# Changes to a minibinder against a Pseudoalteromonas HPt domain

The target is an HPt domain-containing protein from Pseudoalteromonas.

Target sequence: MNSEMSGKQQTTNSKSESLELNHWNKKAALYRLMNNEVLLIRVSKMFLDSSHVKLASLSQSIQNRDFKTTTSASYSLKGACGDLGATRLDQHLSELIVLIANERHPFEEIQSKLFEIKKDYQVLLTILQKYTS

Starting binder sequence: SEKEYIELLEELLEQIEQGKLINPEQAYEVKAFIYWILNQLDNPSPEIVSLIRRIFEAIEKEIEKDR

Predicted starting complex, target first:
Amino acid sequence: MNSEMSGKQQTTNSKSESLELNHWNKKAALYRLMNNEVLLIRVSKMFLDSSHVKLASLSQSIQNRDFKTTTSASYSLKGACGDLGATRLDQHLSELIVLIANERHPFEEIQSKLFEIKKDYQVLLTILQKYTS
Amino acid sequence: SEKEYIELLEELLEQIEQGKLINPEQAYEVKAFIYWILNQLDNPSPEIVSLIRRIFEAIEKEIEKDR
Repeated sequence: MNSEMSGKQQTTNSKSESLELNHWNKKAALYRLMNNEVLLIRVSKMFLDSSHVKLASLSQSIQNRDFKTTTSASYSLKGACGDLGATRLDQHLSELIVLIANERHPFEEIQSKLFEIKKDYQVLLTILQKYTS
Repeated sequence: SEKEYIELLEELLEQIEQGKLINPEQAYEVKAFIYWILNQLDNPSPEIVSLIRRIFEAIEKEIEKDR
């Protein structure tokens, strides 16, 4: 039992940088903007300004069990993520879309995915707020 | 929000006119980004349409210079 590795006790710096890259692929986003950080800062600020409303709409539609609105709200937030390179949030939004298309899945799974999406969103906000400060 | 897109497109045009495109593959990615912007807009204004036309023209001009 004690012989099994506890992965969290080892190095944290390399793991923290890998986690940040999983949330935001800055290099891919820069490439399609001609490596122009001014443009990427502007896109990041547009996301910071608008994304909370998109997430609130998504969350409310799930509470209302309005799957048509949930689908459109998911695509709206997913679209904003694609430009920015927000790969982890984008992936979890894709998984949510699959869950709501399958009417056999219980609301616990949908609500659990929403919780993951909200966590991903908060991590991304922290990264982008640091980048645009 | 449409004002923010106009400002973004104006900056993109300026960068292209300054010769910041590296190669034709990057030009393709810039065009794909512009189409993504269009998908975010339900009814783009004539200003946005004009900016996008100017951007595509600037891209073609820069590609021809590189041959």

All structures and binding outcomes here are computed predictions, not measurements.

## Glutamate 7 to arginine, isoleucine 22 to methionine, valine 30 to glutamine

In the starting binder, our parent sequence, Glu7 forms a salt bridge with target Arg42, Ile22 grazes target Asn35, and Val30 brushes target Arg32 and Met34. Binding-wise, this variant is predicted to be impaired, and it is dropped. No reliable pose emerges. Arginine facing arginine could repel, or the longer Gln30 could fit poorly.

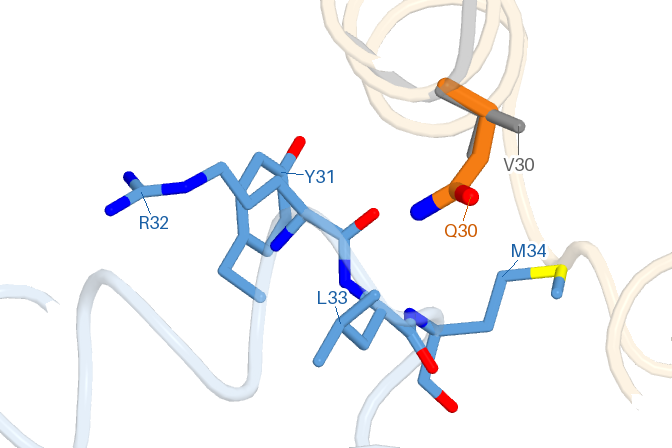
Valine 30 to glutamine, overlaid on the parent pose near target Arg32 and Met34, with the old side chain gray, the new one orange and target residues blue. These views use one predicted model apiece and draw its polar contacts as dashes; the discussion ignores those that don't recur across predictions.

## Glutamate 4 to glutamine, leucine 12 to phenylalanine, glutamate 25 to arginine, valine 30 to isoleucine

Glu4 rests on target Met46, close to the like-charged Asp49. Leu12 packs against target Met34, while Glu25 and Val30 make only glancing contacts. These changes leave predicted binding essentially unchanged, so the parent stays. Gln4 hydrogen-bonds to target Asp49, Phe12 reaches target Leu33, Met34 and Leu39, and Ile30 settles on Met34. The added contacts bring no evident net benefit.

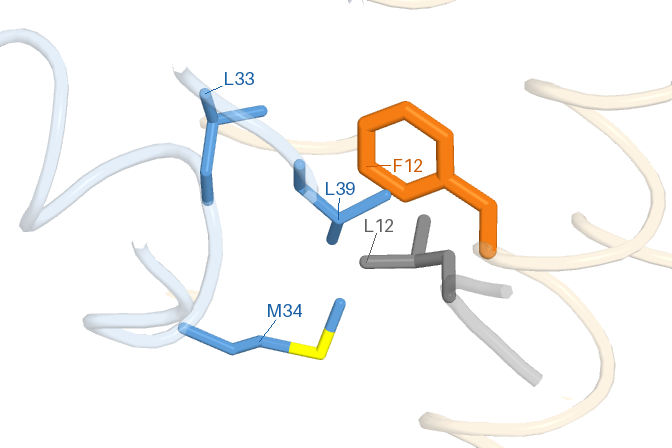
Leucine 12 to phenylalanine, with target Leu33, Met34 and Leu39.

## Glutamate 7 to lysine

This change reverses the charge paired with target Arg42. The variant shows about the same predicted binding and is not kept. Lys7 hardly meets Arg42, but binder Glu11, a helical turn away, takes over the salt bridge, which probably compensates.

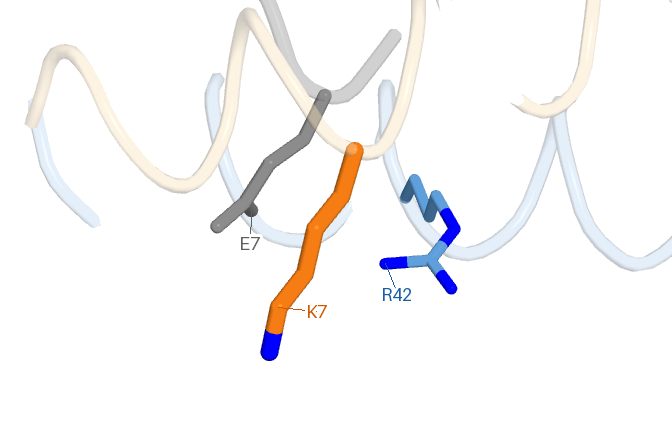
Glutamate 7 to lysine, beside target Arg42.

## Asparagine 23 to phenylalanine, valine 30 to glutamine, phenylalanine 33 to proline

Asn23 skims target Tyr31, Val30 skims target Arg32 and Met34, and Phe33 packs against target Leu33, Val43 and Asp83. Following these changes, the modelled complex is less stable, with no dependable pose, and the parent stands. Proline removes an aromatic contact and tends to disrupt helices, though Gln30 is also suspect, having now appeared in both poorer variants.

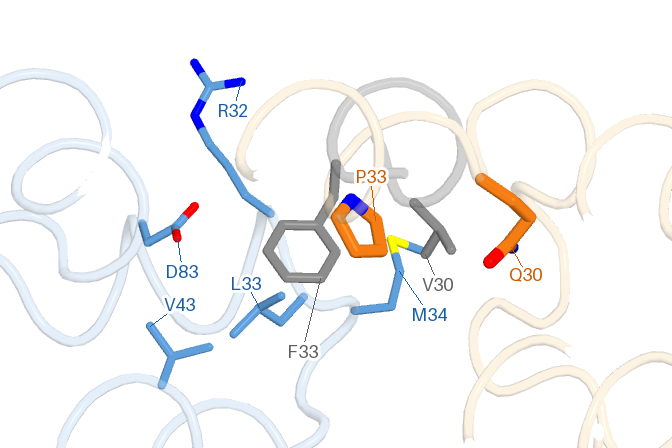
Phenylalanine 33 to proline and valine 30 to glutamine, with target Arg32, Leu33, Met34, Val43 and Asp83.

## Tyrosine 5 to alanine, glutamine 15 to asparagine, glutamine 40 to threonine

Tyr5 lies on target Met46, Gln15 touches target Met34 and hydrogen-bonds to Asn36, and Gln40 grazes target Gly79. Once these changes are made, the binder is expected to grip more loosely than the parent, which is retained. Its placement is uncertain. All three side chains shrink, so lost packing is a plausible cause.

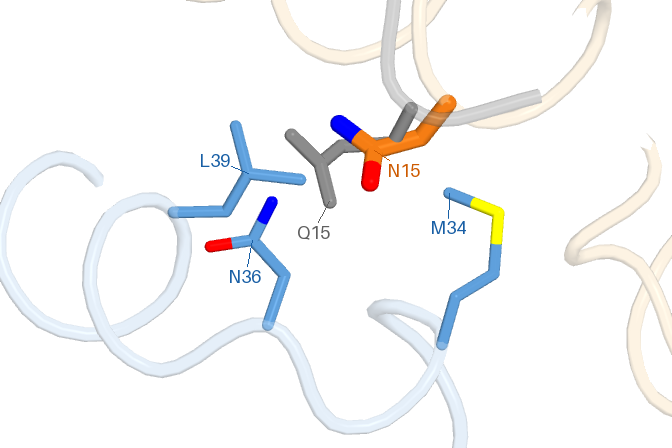
Glutamine 15 to asparagine, near target Met34, Asn36 and Leu39.

## Glutamate 11 to glycine, leucine 12 to phenylalanine, glutamine 26 to tyrosine

Glu11 contacts target Leu39 and Leu12 contacts target Met34. Gln26 packs on target Tyr31 and Met34 and hydrogen-bonds to the Tyr31 backbone. The binder bearing these changes underperforms the parent in prediction and is set aside without a convincing pose. Phe12 was tolerated earlier, so suspicion falls on a helix-loosening glycine or a bulky Tyr26.

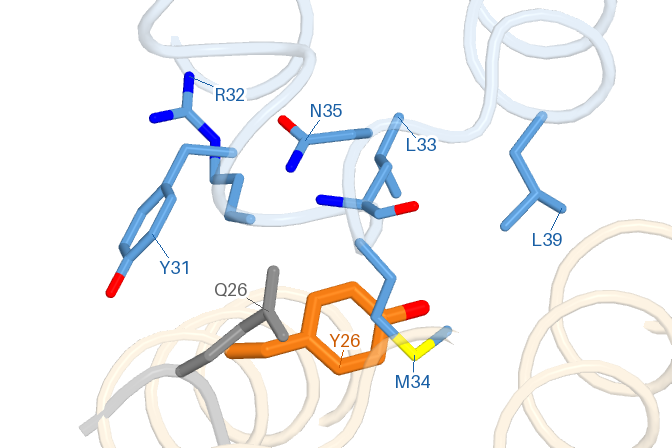
Glutamine 26 to tyrosine, overlaid on the parent pose near target Tyr31, Met34 and Asn35.

## Glutamate 4 to glutamine, glutamine 15 to threonine, glutamine 26 to methionine

Glu4 sits near target Asp49, and the two glutamines both touch target Met34 while hydrogen-bonding to target Asn36 and Tyr31, respectively. Binding-wise, the variant is predicted to be improved, and it becomes the parent sequence.

Gln4 replaces a like-charge pairing with a hydrogen bond to Asp49. Thr15 keeps the Asn36 bond, and Met26 loses its predecessor's bond but still packs on Tyr31 and Met34. Binder Glu11 and Leu12 pick up target Val38 and Leu39, respectively. Charge relief and more hydrophobic packing may both help, although Gln4 brought no net gain in its earlier company.

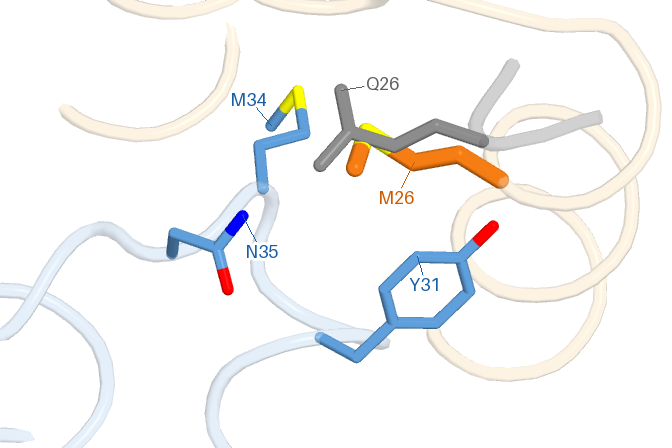
Glutamine 26 to methionine, with target Tyr31, Met34 and Asn35.

## Valine 30 to threonine

Val30 now packs against target Met34. This change strengthens predicted binding and is carried forward. Thr30 hydrogen-bonds to the backbone of target Arg32, and binder Glu25 comes to rest on target Tyr31. Threonine has nearly valine's shape, so it probably supplies a hydroxyl to that backbone without needing more room.

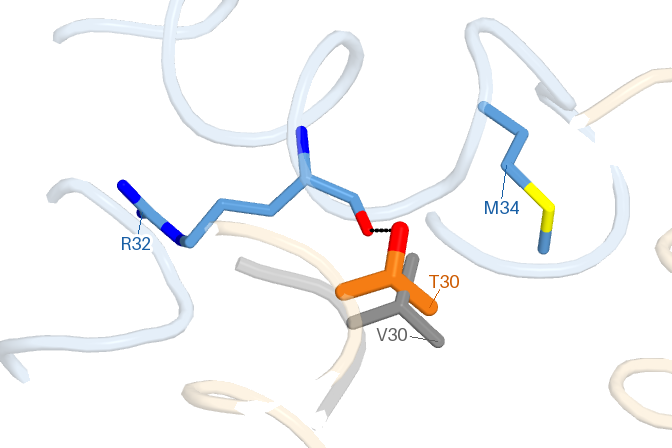
Valine 30 to threonine, with target Arg32 and Met34.

## Glutamine 4 to methionine, glutamate 7 to leucine, leucine 12 to methionine, lysine 20 to glutamate

Gln4 bonds to target Asp49 and Glu7 to target Arg42. Leu12 packs on target Met34 and Leu39, and Lys20 brushes Met34. The variant shows greatly reduced predicted binding and is discarded. Met4 keeps only its packing on target Met46, Leu7 scarcely reaches Arg42, and Met12 holds only Leu39. Losing both polar links, with no replacement salt bridge, may explain the drop.

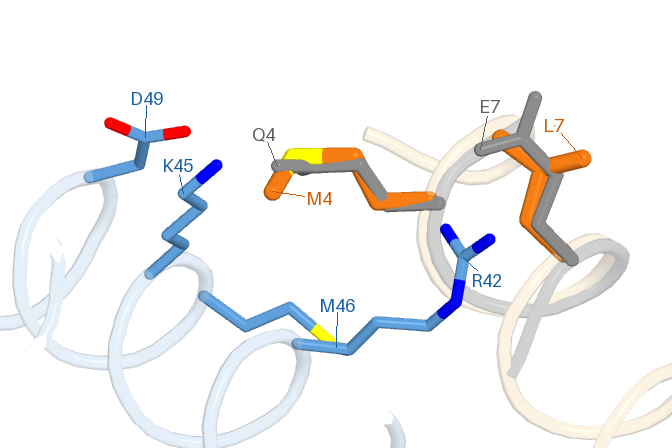
Glutamine 4 to methionine and glutamate 7 to leucine, with target Arg42, Met46 and Asp49.

## Lysine 20 to glutamine, isoleucine 22 to lysine, isoleucine 37 to phenylalanine

Lys20 grazes target Met34, and neither isoleucine makes a lasting contact. Following these changes, the complex is predicted to be more stable, giving a new parent. Gln20 packs on Met34, Phe37 makes a backbone hydrogen bond with target Asp83, and Lys22 stays clear. Binder Gln40 gains target Ala80, and Glu11 trades target Val38 for a salt bridge with Arg42, while Leu12 loses target Leu39. The binder seems to reseat slightly, and no single change can take the credit.

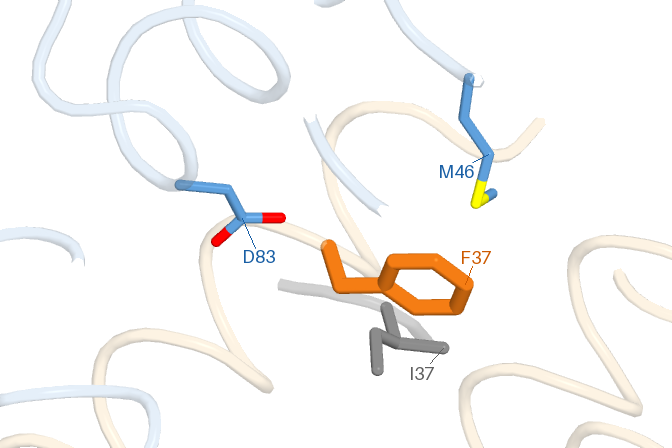
Isoleucine 37 to phenylalanine, with target Met46 and Asp83.

## Glutamine 18 to alanine, glutamate 25 to aspartate, glutamate 60 to aspartate

Of these, only Glu25 steadily touches the target, at Tyr31. Once the changes are made, the binder is expected to grip about as tightly as the parent, which remains. Asp25 hydrogen-bonds to Tyr31, but binder Glu11 loses its bridge to target Arg42, perhaps an even trade.

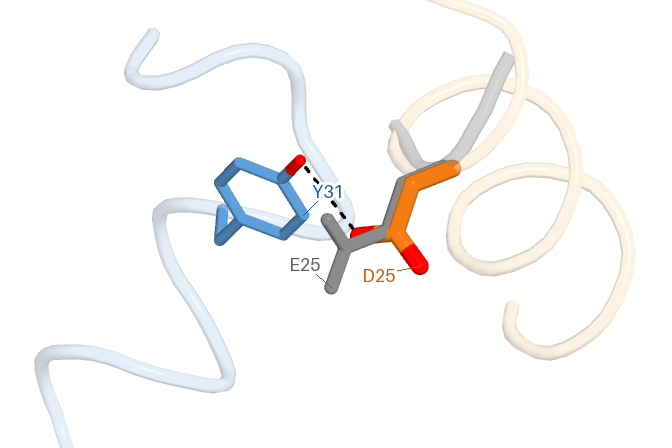
Glutamate 25 to aspartate, beside target Tyr31.

## Glutamine 4 to aspartate, asparagine 23 to arginine, threonine 30 to arginine

These residues hydrogen-bond to target Asp49, Tyr31 and the Arg32 backbone, respectively. The binder bearing the changes falls far below the parent in prediction and is dropped. No credible pose is found. Asp4 would restore a negative charge beside Asp49, and Arg30 would put a long, positive side chain next to Arg32.

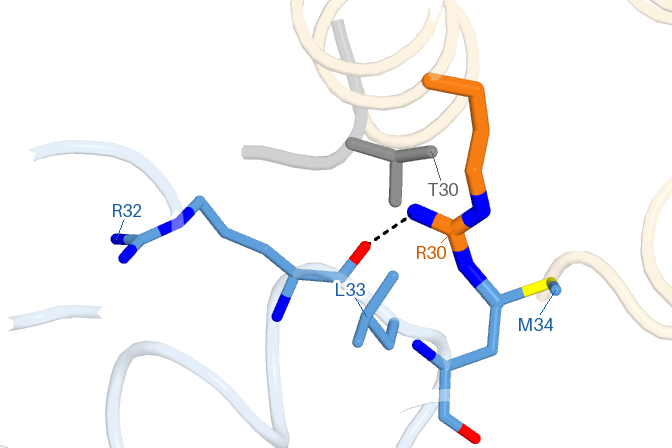
Threonine 30 to arginine, with target Arg32, Leu33 and Met34.

## Threonine 30 to aspartate, phenylalanine 33 to arginine, glutamine 40 to glutamate

Thr30 bonds to the target's Arg32 backbone, and Phe33 covers target Leu33, Val43 and Asp83. Gln40 now packs on target Gly79 and Ala80, with hydrogen bonds that include one to Asp83. Binding-wise, the variant is predicted to be severely impaired, and it is not kept. With no trustworthy pose, we can only infer that charges suit these sites poorly: Arg33 would face hydrophobic residues and Glu40 an aspartate.

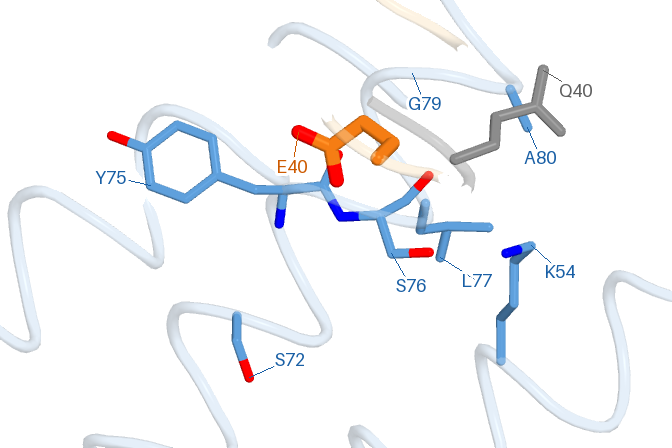
Glutamine 40 to glutamate, overlaid on the parent pose near target Ser76, Gly79 and Ala80.

## Leucine 12 to methionine, phenylalanine 33 to tryptophan, isoleucine 34 to leucine, tryptophan 36 to serine

Leu12 now only brushes target Leu33, Met34 and Leu39. Phe33 lies on target Leu33, Val43 and Asp83, Trp36 lies on target Gly79, Gly82 and Asp83, and Ile34 has no steady contact. Together the changes strengthen predicted binding, and this variant becomes the parent.

Trp33 keeps the old contacts, adds target Arg32 and hydrogen-bonds to the Asp83 backbone. Ser36 also bonds to Asp83, Met12 packs on Met34 and Leu39, and Leu34 stays clear. Binder Glu11 loses its salt bridge, Gln20 its packing and Phe37 its backbone bond. The larger ring and new bonds plausibly outweigh those losses, while Met12, seen earlier in a much weaker prediction, is no guarantee by itself.

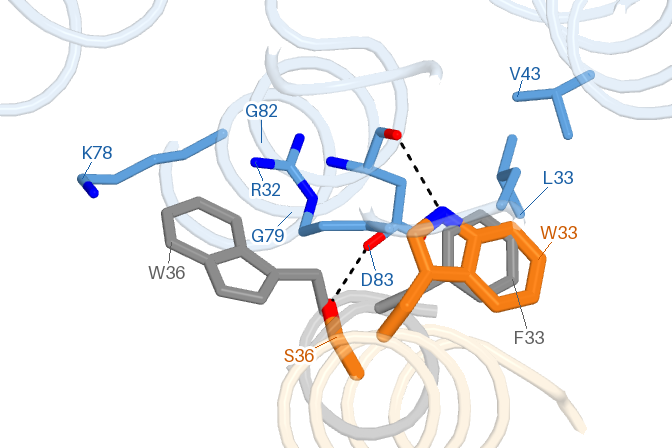
Phenylalanine 33 to tryptophan and tryptophan 36 to serine, with target Arg32, Leu33, Val43, Gly79 and Asp83.

## Glutamine 4 to isoleucine, threonine 15 to phenylalanine, threonine 30 to aspartate

These residues hydrogen-bond to target Asp49, Asn36 and the Arg32 backbone, and both threonines touch target Met34. The variant shows sharply reduced predicted binding, with no settled pose, so the parent stays. Isoleucine and phenylalanine cannot make those side-chain bonds, and aspartate would be a poor partner for a backbone carbonyl.

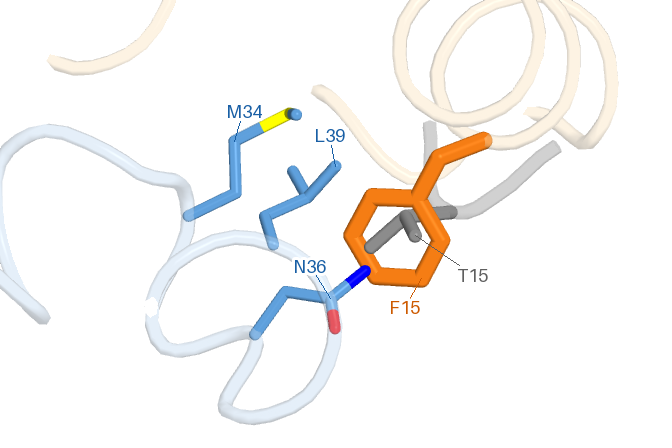
Threonine 15 to phenylalanine, with target Met34, Asn36 and Leu39.

## Glutamate 17 to arginine, glutamate 25 to aspartate, lysine 31 to serine

Glu25 grazes target Tyr31, while binder Glu17 and Lys31 have no steady target partners. Following these changes, the modelled complex is about equally stable, and the parent is kept. Asp25 again bonds to Tyr31 without a net gain, suggesting that this bond is worth little.

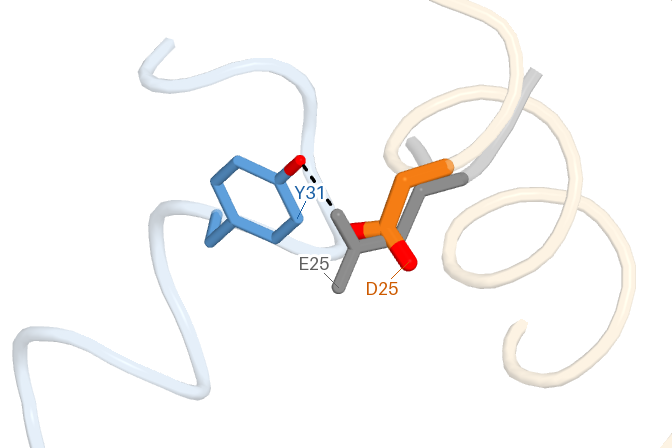
Glutamate 25 to aspartate, with target Tyr31.

## Tyrosine 5 to phenylalanine, methionine 26 to leucine, phenylalanine 37 to tyrosine

Tyr5 packs on target Met46. Met26 packs on target Tyr31 and Met34, with a backbone bond to Tyr31, and Phe37 skims target Met46 and Asp83. Once these changes are made, the binder is expected to grip far more loosely than the parent, which stands.

Phe5 and Tyr37 both contact Met46, and Leu26 keeps its packing but not the bond. Binder Asn23 and Glu29 lose Tyr31, and Leu8 loses Met46. Branched leucine may unsettle the contacts around Tyr31, though this only partly explains so large a drop.

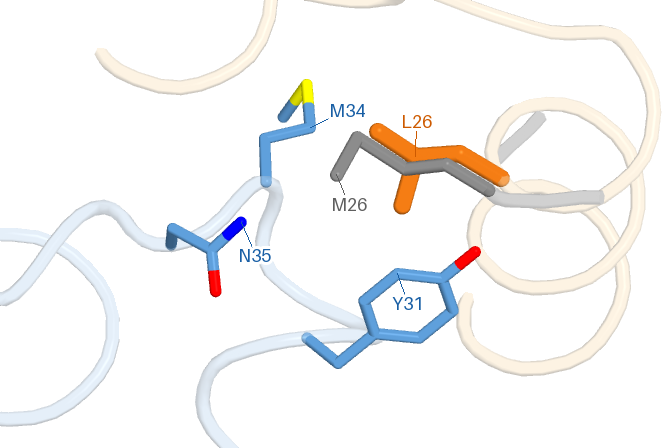
Methionine 26 to leucine, with target Tyr31, Met34 and Asn35.

## The final design and what the target favors

The best design is the variant that introduced Trp33 and Ser36, and it is predicted to bind far better than the start, with a confidently modelled interface.

Final binder sequence: SEKQYIELLEEMLETIEQGQLKNPEMAYETKAWLYSFLNQLDNPSPEIVSLIRRIFEAIEKEIEKDR

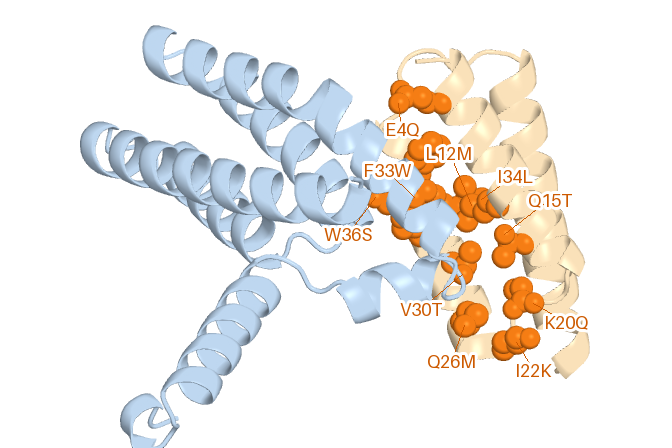
The whole final complex, with the target pale blue, the binder pale orange and side chains that differ from the start as orange spheres.

The predictions favor hydrophobic cover for target Met34, supplied by binder Met12, Ile16, Leu21 and Met26, and for target Leu39, Val43 and Met46, supplied chiefly by Tyr5, Leu8 and Met12. Binder position 33 suits a large aromatic, ideally one that can also bond to target Asp83.

Around this packing, they favor neutral hydrogen-bonding side chains on the binder: Gln4 for target Asp49, Thr15 for target Asn36, Asn23 for target Tyr31, and Ser36 and Gln40 for target Asp83. Threonine at 30, bonding to the target's Arg32 backbone, is the only gain traced to a single change. An acid at binder position 7 or 11 can serve target Arg42.

The predictions argue against glutamine or a charge at binder position 30, proline or arginine at 33, acidic or hydrophobic residues at 4, glutamate at 40, phenylalanine at 15, and tyrosine or leucine at 26. Each of these came with other changes, so they are cautions rather than established causes.